Fitting a minibinder to a Chloroflexota oxidase-domain protein

How does a small helical protein grip a surface where greasy side chains lie among hydroxyls and charges? Covering nonpolar groups is generally favorable, but polar groups that lose their water need new partners. A largely helical site on the pyridoxamine 5'-phosphate oxidase N-terminal domain-containing protein from Chloroflexota poses this problem.

Target sequence: MKHKVIPLKQERPFFSKDYGINPHQESGLLSWDWISERMKNSRNYWVSSTQLDGKPHVAPVWGVFTDNFLFFGTSKNSRKAKNFLNNKATIIHLESGDETVIFEGEAEPVKDFLTLSKISTLYGQKYPGYEPPPEFEPGTILFAVKPITVFAWTEADFLNTPTRWKFM

Starting binder, 69 residues: MSREDFEALVDEVASLYERAVRETGLEDLDFLKYLHYKLMGRKKAGESPEAIRAALQAAADEYIRRKLQ

Co-folded model of the target and the binder:
């Protein structure tokens, strides 16, 4: 299975003492299911990339979260596509800071037709009125974002909920 | 239909395509596209997950039969 990963470790991320978070408290950590459902249900994802000169670029995209990967399509001529073809490192985050999810990962082009057609069909279900062909439109690159480290917390319970998930 | 049911049908399309490749030796991408269009068309027509699954399986059986003639 080319695009399937399993989260391996749940832990308390490091924060400075200014934030009042107990680094030794394990209660309140967010489950992977909590994170996964929010990733699946989000309409937009903010995607960061690194330009050749090291400057950040960020833009919102539509996407499909399945098998713990985020997939998104973009024009091959877009700045983010050019950036990822040079440097696959990315940070993805959801729209709200009230229920924060931050994916640190790697974006790589999807080339196999089985994955392209699967994700195209999931796009059509998720976004009414948009039904890309199974190979997507000419000039589109589909990226698969592999998670490396994922952070999450809620603002309402910031003292207890900050969580880091690591992938192998 | 639920998200879970729909994703299972999408995975069924991939499974049926892989079966067709195994049995015919043909990596026929037009058939894979056809299965996806058939799934979406029947979903839009309001068919149940069970009816759609049966239709996809029948399409794969017919395709394999025709290619092995």
């Amino acid at each position: 299975m080319k695009h399937k990963v399993i989260p391996l470790k749940q832990e308390r991320p490091f924060f400075s003492k200014d934030y009042g978070i107990n680094p030794h408290q394990e209660s309140g950590l967010l489950s992977w299911d909590w994170i996964s459902e929010r990733m699946k249900n989000s309409r937009n994802y903010w995607v960061s990339s690194t330009q050749l000169d090291g400057k950040p670029h960020v833009a919102p995209v539509w996407g499909v979260f399945t098998d713990n990967f985020l997939f998104f399509g973009t024009s091959k001529n877009s700045r983010k596509a050019k950036n990822f073809l040079n440097n696959k490192a990315t940070i993805i985050h959801l729209e709200s800071g009230d229920e924060t999810v931050i994916f640190e990962g790697e974006a790589e082009p999807v080339k196999d037709f089985l994955t392209l057609s699967k994700i195209s069909t999931l796009y059509g279900q998720k976004y009414p009125g948009y039904e890309p062909p199974p190979e997507f439109e000419p000039g589109t690159i589909l990226f698969a974002v592999k998670p490396i480290t994922v952070f999450a917390w809620t603002e309402a319970d910031f003292l207890n909920t900050p969580t880091r998930w690591k992938f192998m | 239909m639920s998200r879970e049911d729909f994703e299972a049908l999408v995975d069924e399309v991939a499974s049926l395509y892989e079966r067709a490749v195994r049995e015919t030796g043909l990596e026929d991408l037009d058939f894979l596209k056809y299965l996806h269009y058939k799934l979406m068309g029947r979903k839009k027509a309001g068919e149940s997950p069970e009816a759609i699954r049966a239709a996809l399986q029948a399409a794969a059986d017919e395709y394999i039969r025709r290619k092995l003639q």

Every structure and binding outcome here is a computed prediction, and none comes from an experiment.

The binder's first two helices lie against a helical stretch of the target bearing F113, L114, S117, K118, T121, L122 and Q125. Every mutation is in the binder, and each mutant is built from and compared with the incumbent, the best design so far.

V13I adds a carbon to a first-helix valine that has no lasting contact with the target. Should we worry that it wrecks binding?

Result: No, predicted binding improves greatly, and this mutant becomes the incumbent. I13 has no lasting target contact either, but binder E7 gains a hydrogen bond to target T66 and binder M40 meets target G124, while binder K43 stops resting on target Q125. The benefit may be indirect, through how the helices settle.

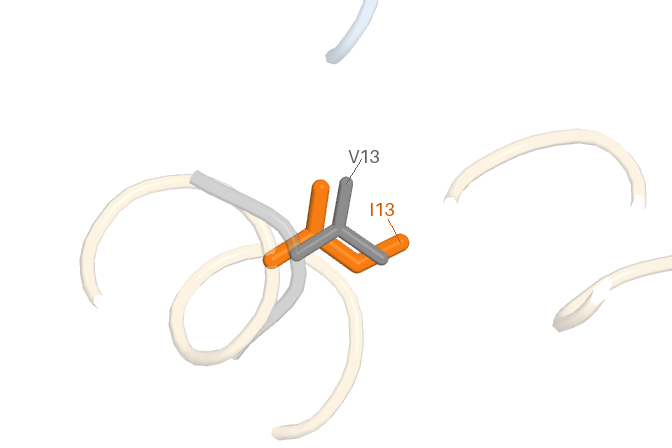
V13I, with the old side chain gray and the new one orange; target residues, blue in close-ups, are too distant to appear. Each close-up shows one of several predicted models, with close polar atoms joined by dashes; a bond that most other predictions lack is treated as absent in the text.

Binder E18, in the first helix, rests against target L114. Does E18R, which reverses its charge, deserve priority when choosing binders to make?

Result: Not particularly; predicted binding is about the same, and the incumbent stays. The arginine only grazes L114, suggesting that neither this contact nor the charge matters much.

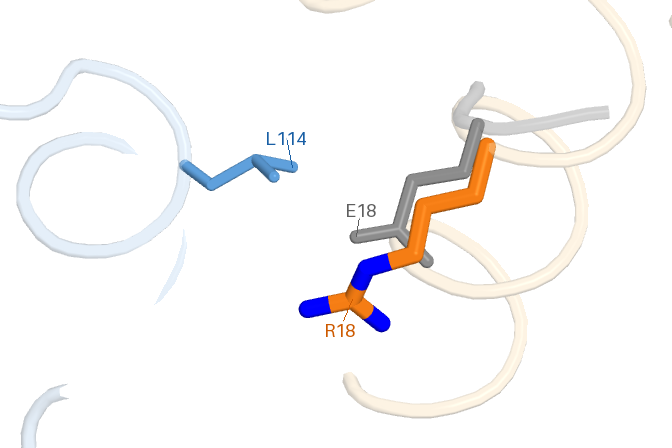
E18R beside target L114.

Its neighbor, binder Y17, also lies against target L114. Would the Y17V mutant outcompete the incumbent?

Result: No, it is predicted to lose badly. The mutant cannot be placed reliably on the target, so its contacts are unknown. Valine may lack the reach and broad face of the aromatic ring.

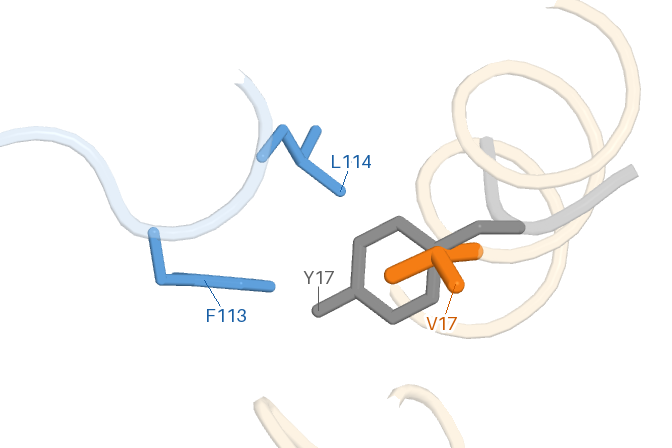
Y17V with target F113 and L114.

In the second helix, binder L29 touches target F113. If the binder carried L29K, would it bind more strongly?

Result: No, modelled binding stays about level, and leucine is kept. Lysine still touches F113, probably because its hydrocarbon stem can stand in for leucine. Elsewhere, binder R3 is no longer close to the like charge of target K40, with no evident benefit.

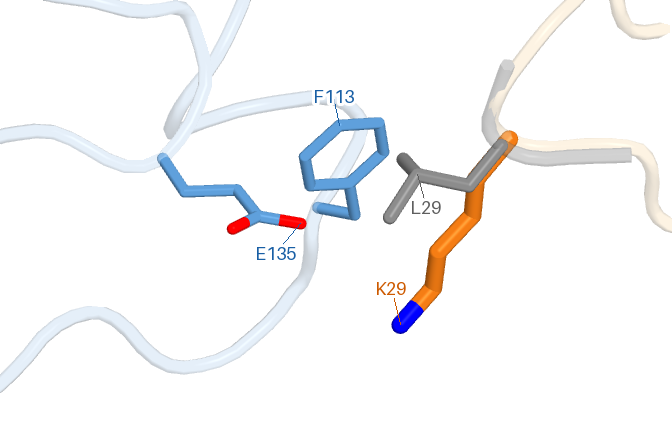
L29K with target F113 and E135.

Binder F6, in the first helix, nestles against target T121, L122 and Q125. Does F6H help, hurt or make no difference?

Result: It hurts predicted binding severely. No dependable bound arrangement emerges. Histidine is smaller and more polar than phenylalanine, and presumably a poor cover for the target's leucine and threonine methyl groups.

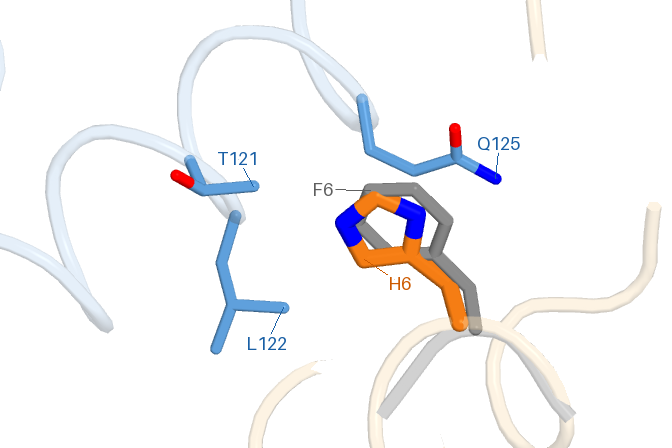
F6H, laid onto the earlier design's pose, with target T121, L122 and Q125.

Y17I puts isoleucine where the binder's tyrosine meets target L114. Is this a gain-of-affinity mutation?

Result: No, predicted affinity drops sharply, and the binder's placement is uncertain. Isoleucine and valine both fall short here, so being nonpolar seems insufficient. Both lack the ring and its hydroxyl, and both branch next to the backbone, which helices tend to disfavor.

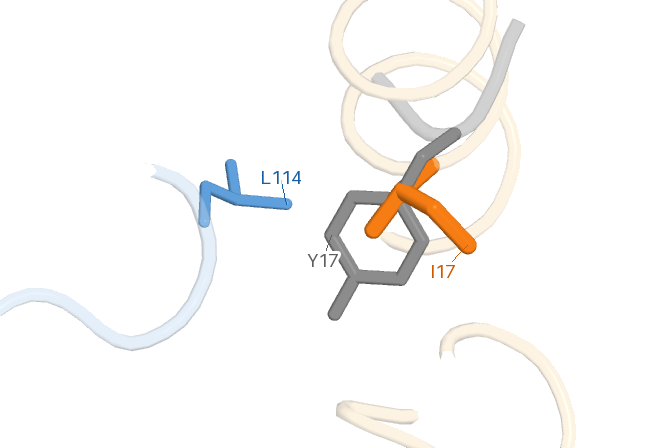
Y17I beside target L114.

Binder E7, in the first helix, hydrogen-bonds to target T66 and leans on target L122. Is there reason to fear that E7K damages binding?

Result: Yes, binding is predicted to worsen. Lysine forms a salt bridge with target D67 but sits near the positive target K118. Binder V10 gains contact with L122, while binder Y17 and E18 leave target L114. Repulsion and lost packing may outweigh the new bridge.

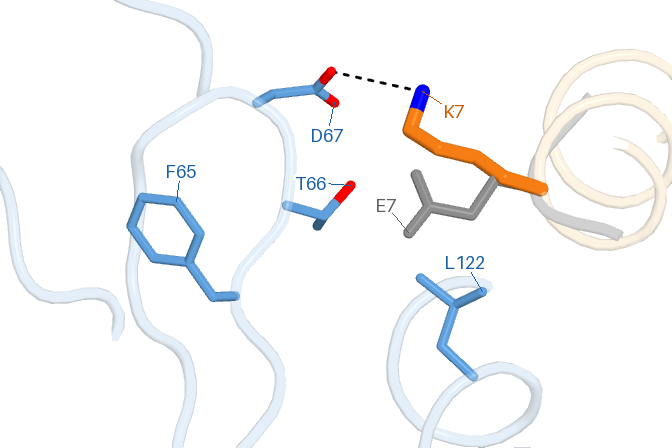
E7K with target F65, T66, D67 and L122.

One turn along, binder D11 forms a salt bridge with target K118. Should D11L move up the list of binders to make?

Result: No, move it down; computed binding falls steeply. There is no trustworthy complex to inspect, but leucine cannot pair with a lysine's charge, so losing the bridge is a likely cause.

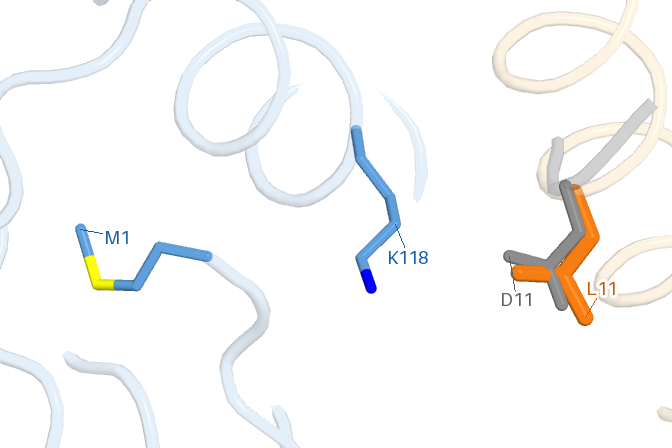
D11L with target M1 and K118.

Binder L39, in the second helix, only brushes target T121. Would L39Y beat the incumbent in a contest for the target?

Result: No, it is expected to lose by a wide margin, and no reliable binding mode is found. The faint original contact does not explain this. Tyrosine might crowd the interface or disturb the binder's own fold.

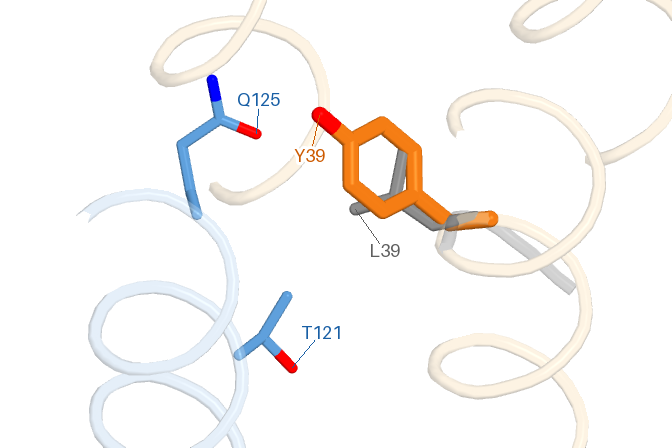
L39Y with target T121 and Q125.

Binder V10, in the first helix, sits against target K118. Would V10Y strengthen binding?

Result: No, predicted binding weakens. Tyrosine contacts target S117, K118 and T121 and hydrogen-bonds to T121, but the binder shifts. Binder M1, R3 and D11 gain polar links to target Q125, F65 and K4 respectively, while R3 gives up target E37 and N41, and binder F6 leaves target L122. Accommodating the ring apparently costs more than the new contacts repay.

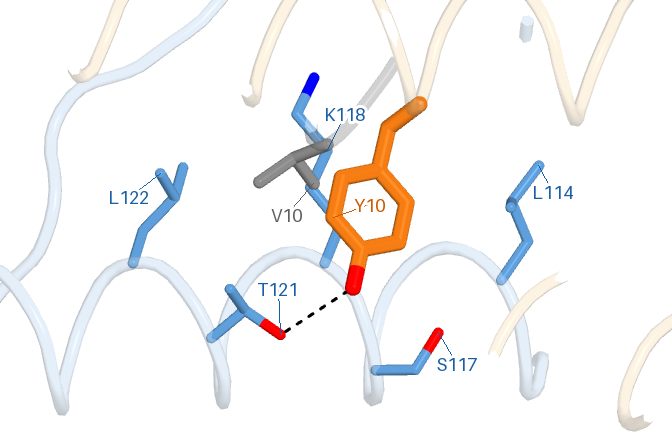
V10Y with target L114, S117, K118, T121 and L122.

Binder H36, in the second helix, lies on target S117 and hydrogen-bonds to both it and target T121. Is H36W helpful, harmful or neutral?

Result: Helpful, by prediction, and the mutant becomes the incumbent, carrying V13I as well. Tryptophan gives up those hydrogen bonds and spreads over target F113, L114, S117 and K118. The binder shifts, bringing its V10 onto L114 and taking its F6 off target Q125. Binder R3 trades target E37 and N41 for target L122 and a hydrogen bond to the target's F65 backbone. Broader nonpolar coverage probably supplies the gain.

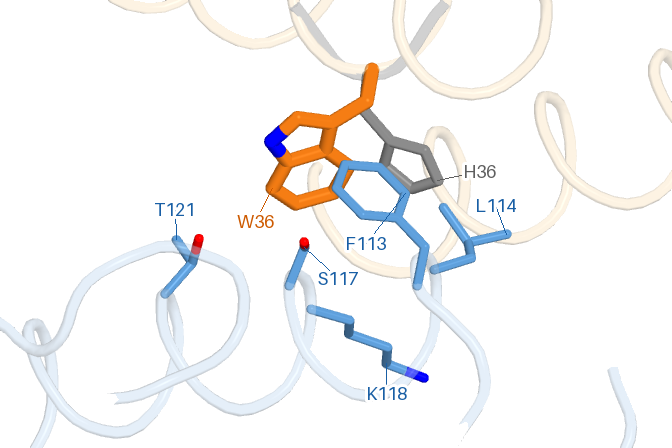
H36W, with the earlier binder laid onto the mutant's pose, beside target F113, L114, S117, K118 and T121.

Binder W36 now spans target F113, L114, S117 and K118. Does W36N, which substitutes a small amide, raise affinity?

Result: No, computed affinity is far lower. Asparagine restores the hydrogen bonds to target S117 and T121, and the binder shifts, with its R3 and F6 regaining earlier partners and its V10 leaving L114. Those bonds appear to be worth less than tryptophan's coverage.

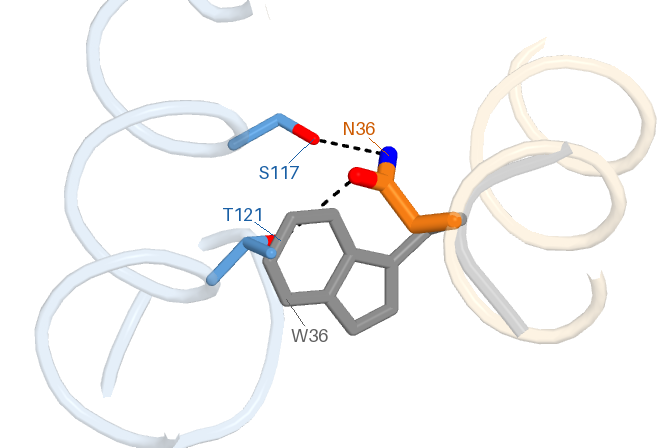
W36N, with the earlier binder laid onto the mutant's pose, beside target S117 and T121.

Binder K33, in the second helix, lies along target F113. Should the prospect of K33G worry us?

Result: Yes, binding is predicted to be much worse. Glycine scarcely reaches F113. It removes the lysine's hydrocarbon stem and also tends to loosen helices, and either effect could be responsible.

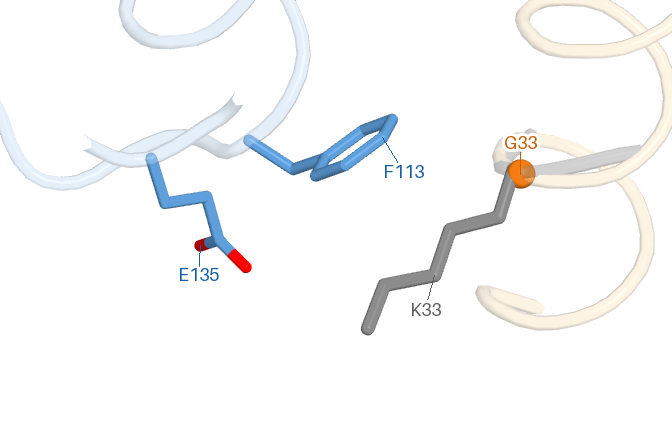
K33G with target F113 and E135.

In the present incumbent, binder L29 makes only glancing contact with target F113. Is L29Q worth prioritizing?

Result: There is no particular reason, since predicted binding hardly changes, and the incumbent stands. Glutamine skims F113 just as lightly. With lysine also tolerated earlier, this position looks peripheral.

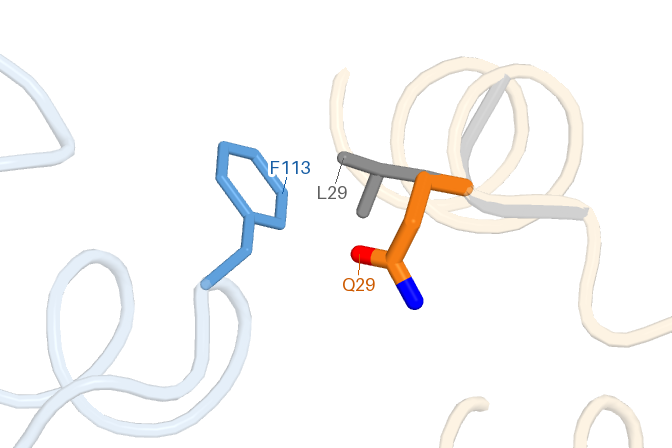
L29Q beside target F113.

Binder E7 still hydrogen-bonds to target T66 and now rests against target K118. Would E7Q, with a similar shape but no charge, outcompete the incumbent?

Result: No, it is predicted to trail far behind. Glutamine keeps the hydrogen bond but loses the K118 contact. Together with E7K, this suggests that a negative charge near the target's lysine matters beyond the hydrogen bond alone.

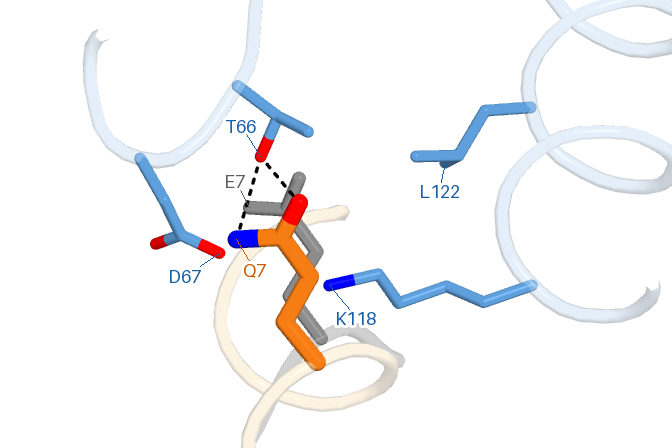
E7Q with target T66, D67, K118 and L122.

W36M puts a flexible nonpolar chain where the binder's tryptophan covers target F113, L114, S117 and K118. Would binding tighten?

Result: No, modelled binding weakens. Methionine retains only F113 and S117, while binder I13 loses L114 and binder L32 loses F113. The penalty is milder than with asparagine, consistent with methionine supplying part of the ring's nonpolar coverage.

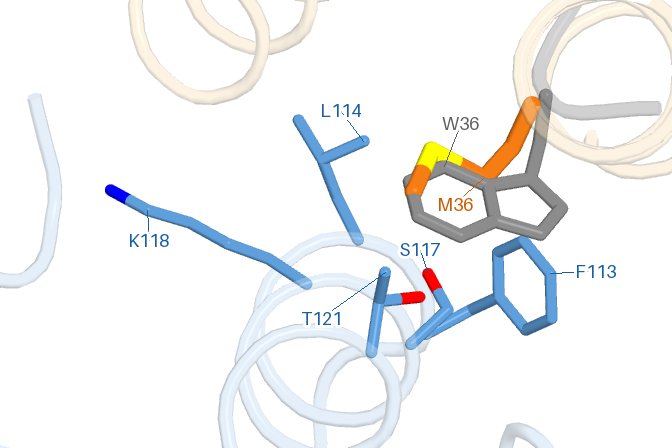
W36M with target F113, L114, S117, K118 and T121.

Binder V10 now touches both target L114 and K118. How does V10G rate: helpful, harmful or neutral?

Result: Very harmful to predicted binding, and the mutant finds no convincing position on the target. Glycine probably leaves a gap and weakens the helix. Since tyrosine also lost ground, a compact nonpolar side chain seems to fit best.

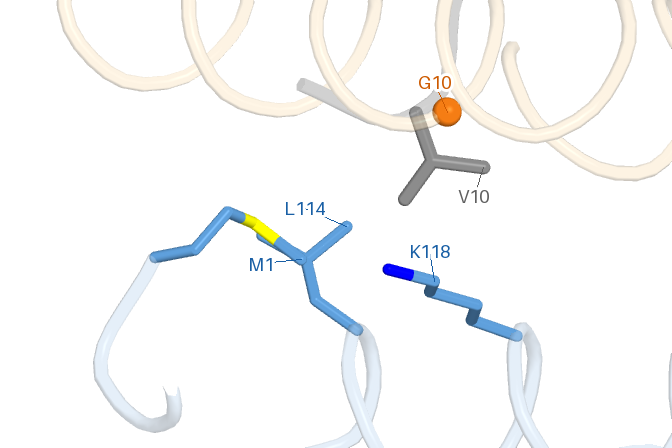
V10G with target M1, L114 and K118.

Binder Y37, in the second helix, lightly brushes target F113 and P134. Does Y37A bring a gain in affinity?

Result: No, predicted affinity is essentially unchanged, and tyrosine stays. Alanine has no persistent target contact, so the ring apparently contributes little in this arrangement.

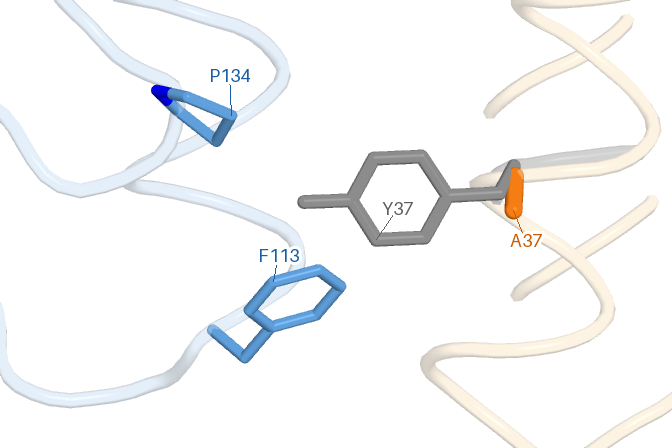
Y37A with target F113 and P134.

Binder I13 rests against target L114 in the incumbent. Need we worry about what I13F does to binding?

Result: Yes, a large loss is predicted. Phenylalanine still touches L114, but binder V10 loses its contact there, while binder Y37 settles onto target F113. The ring may be too bulky for a space that isoleucine fills better than valine does.

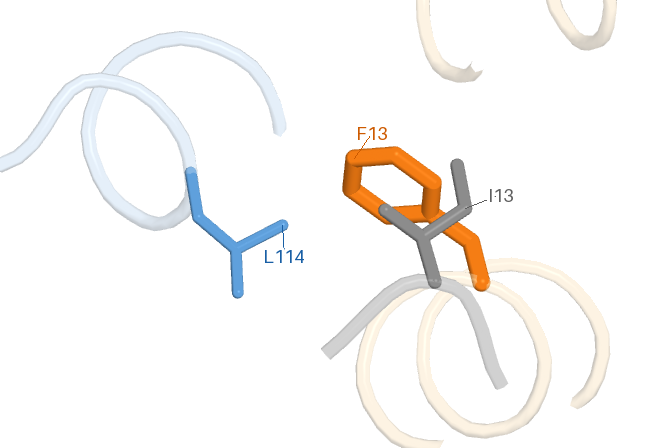
I13F beside target L114.

The best design overall carries V13I and H36W. It is predicted to bind far better than the starting binder, and its interface is modelled with confidence.

Final sequence: MSREDFEALVDEIASLYERAVRETGLEDLDFLKYLWYKLMGRKKAGESPEAIRAALQAAADEYIRRKLQ

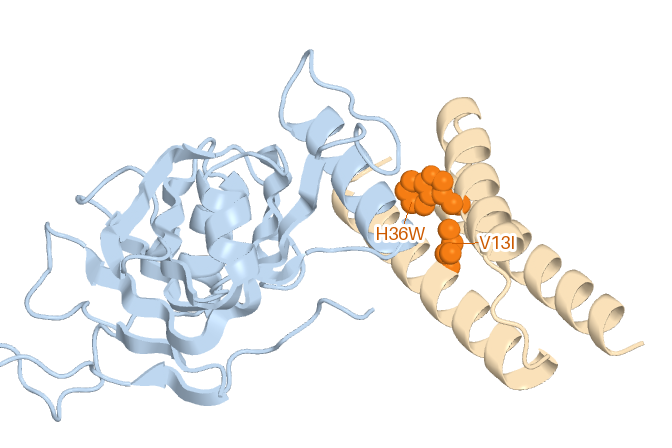
The whole final complex, with the target pale blue, the binder pale orange, and the side chains changed by V13I and H36W as orange spheres.

What does this target want from a binder? The predictions favor close nonpolar coverage of its helical surface from F113 to L122. On the binder, that means tryptophan at 36, phenylalanine at 6, compact valine at 10 and isoleucine at 13, with L32 and K33 lying against target F113. They also favor acidic side chains at binder positions 7 and 11. In the final complex, E7 meets target T66 and K118, and D11 pairs with target K4 despite the nearby negative charge of target D67. Binder R3 contacts target K40, L122 and the F65 backbone, though no mutation tests its importance or that of L32.

The predictions disfavor large rings at binder positions 10 and 13, glycine at 10 or 33, smaller polar residues at 6 or 36, and loss of either acid. They also favor keeping binder Y17 and L39, although both are tested only before H36W and neither is a main contact in the final complex. Binder positions 18, 29 and 37 tolerate the mutations tried and look like the safest places to vary.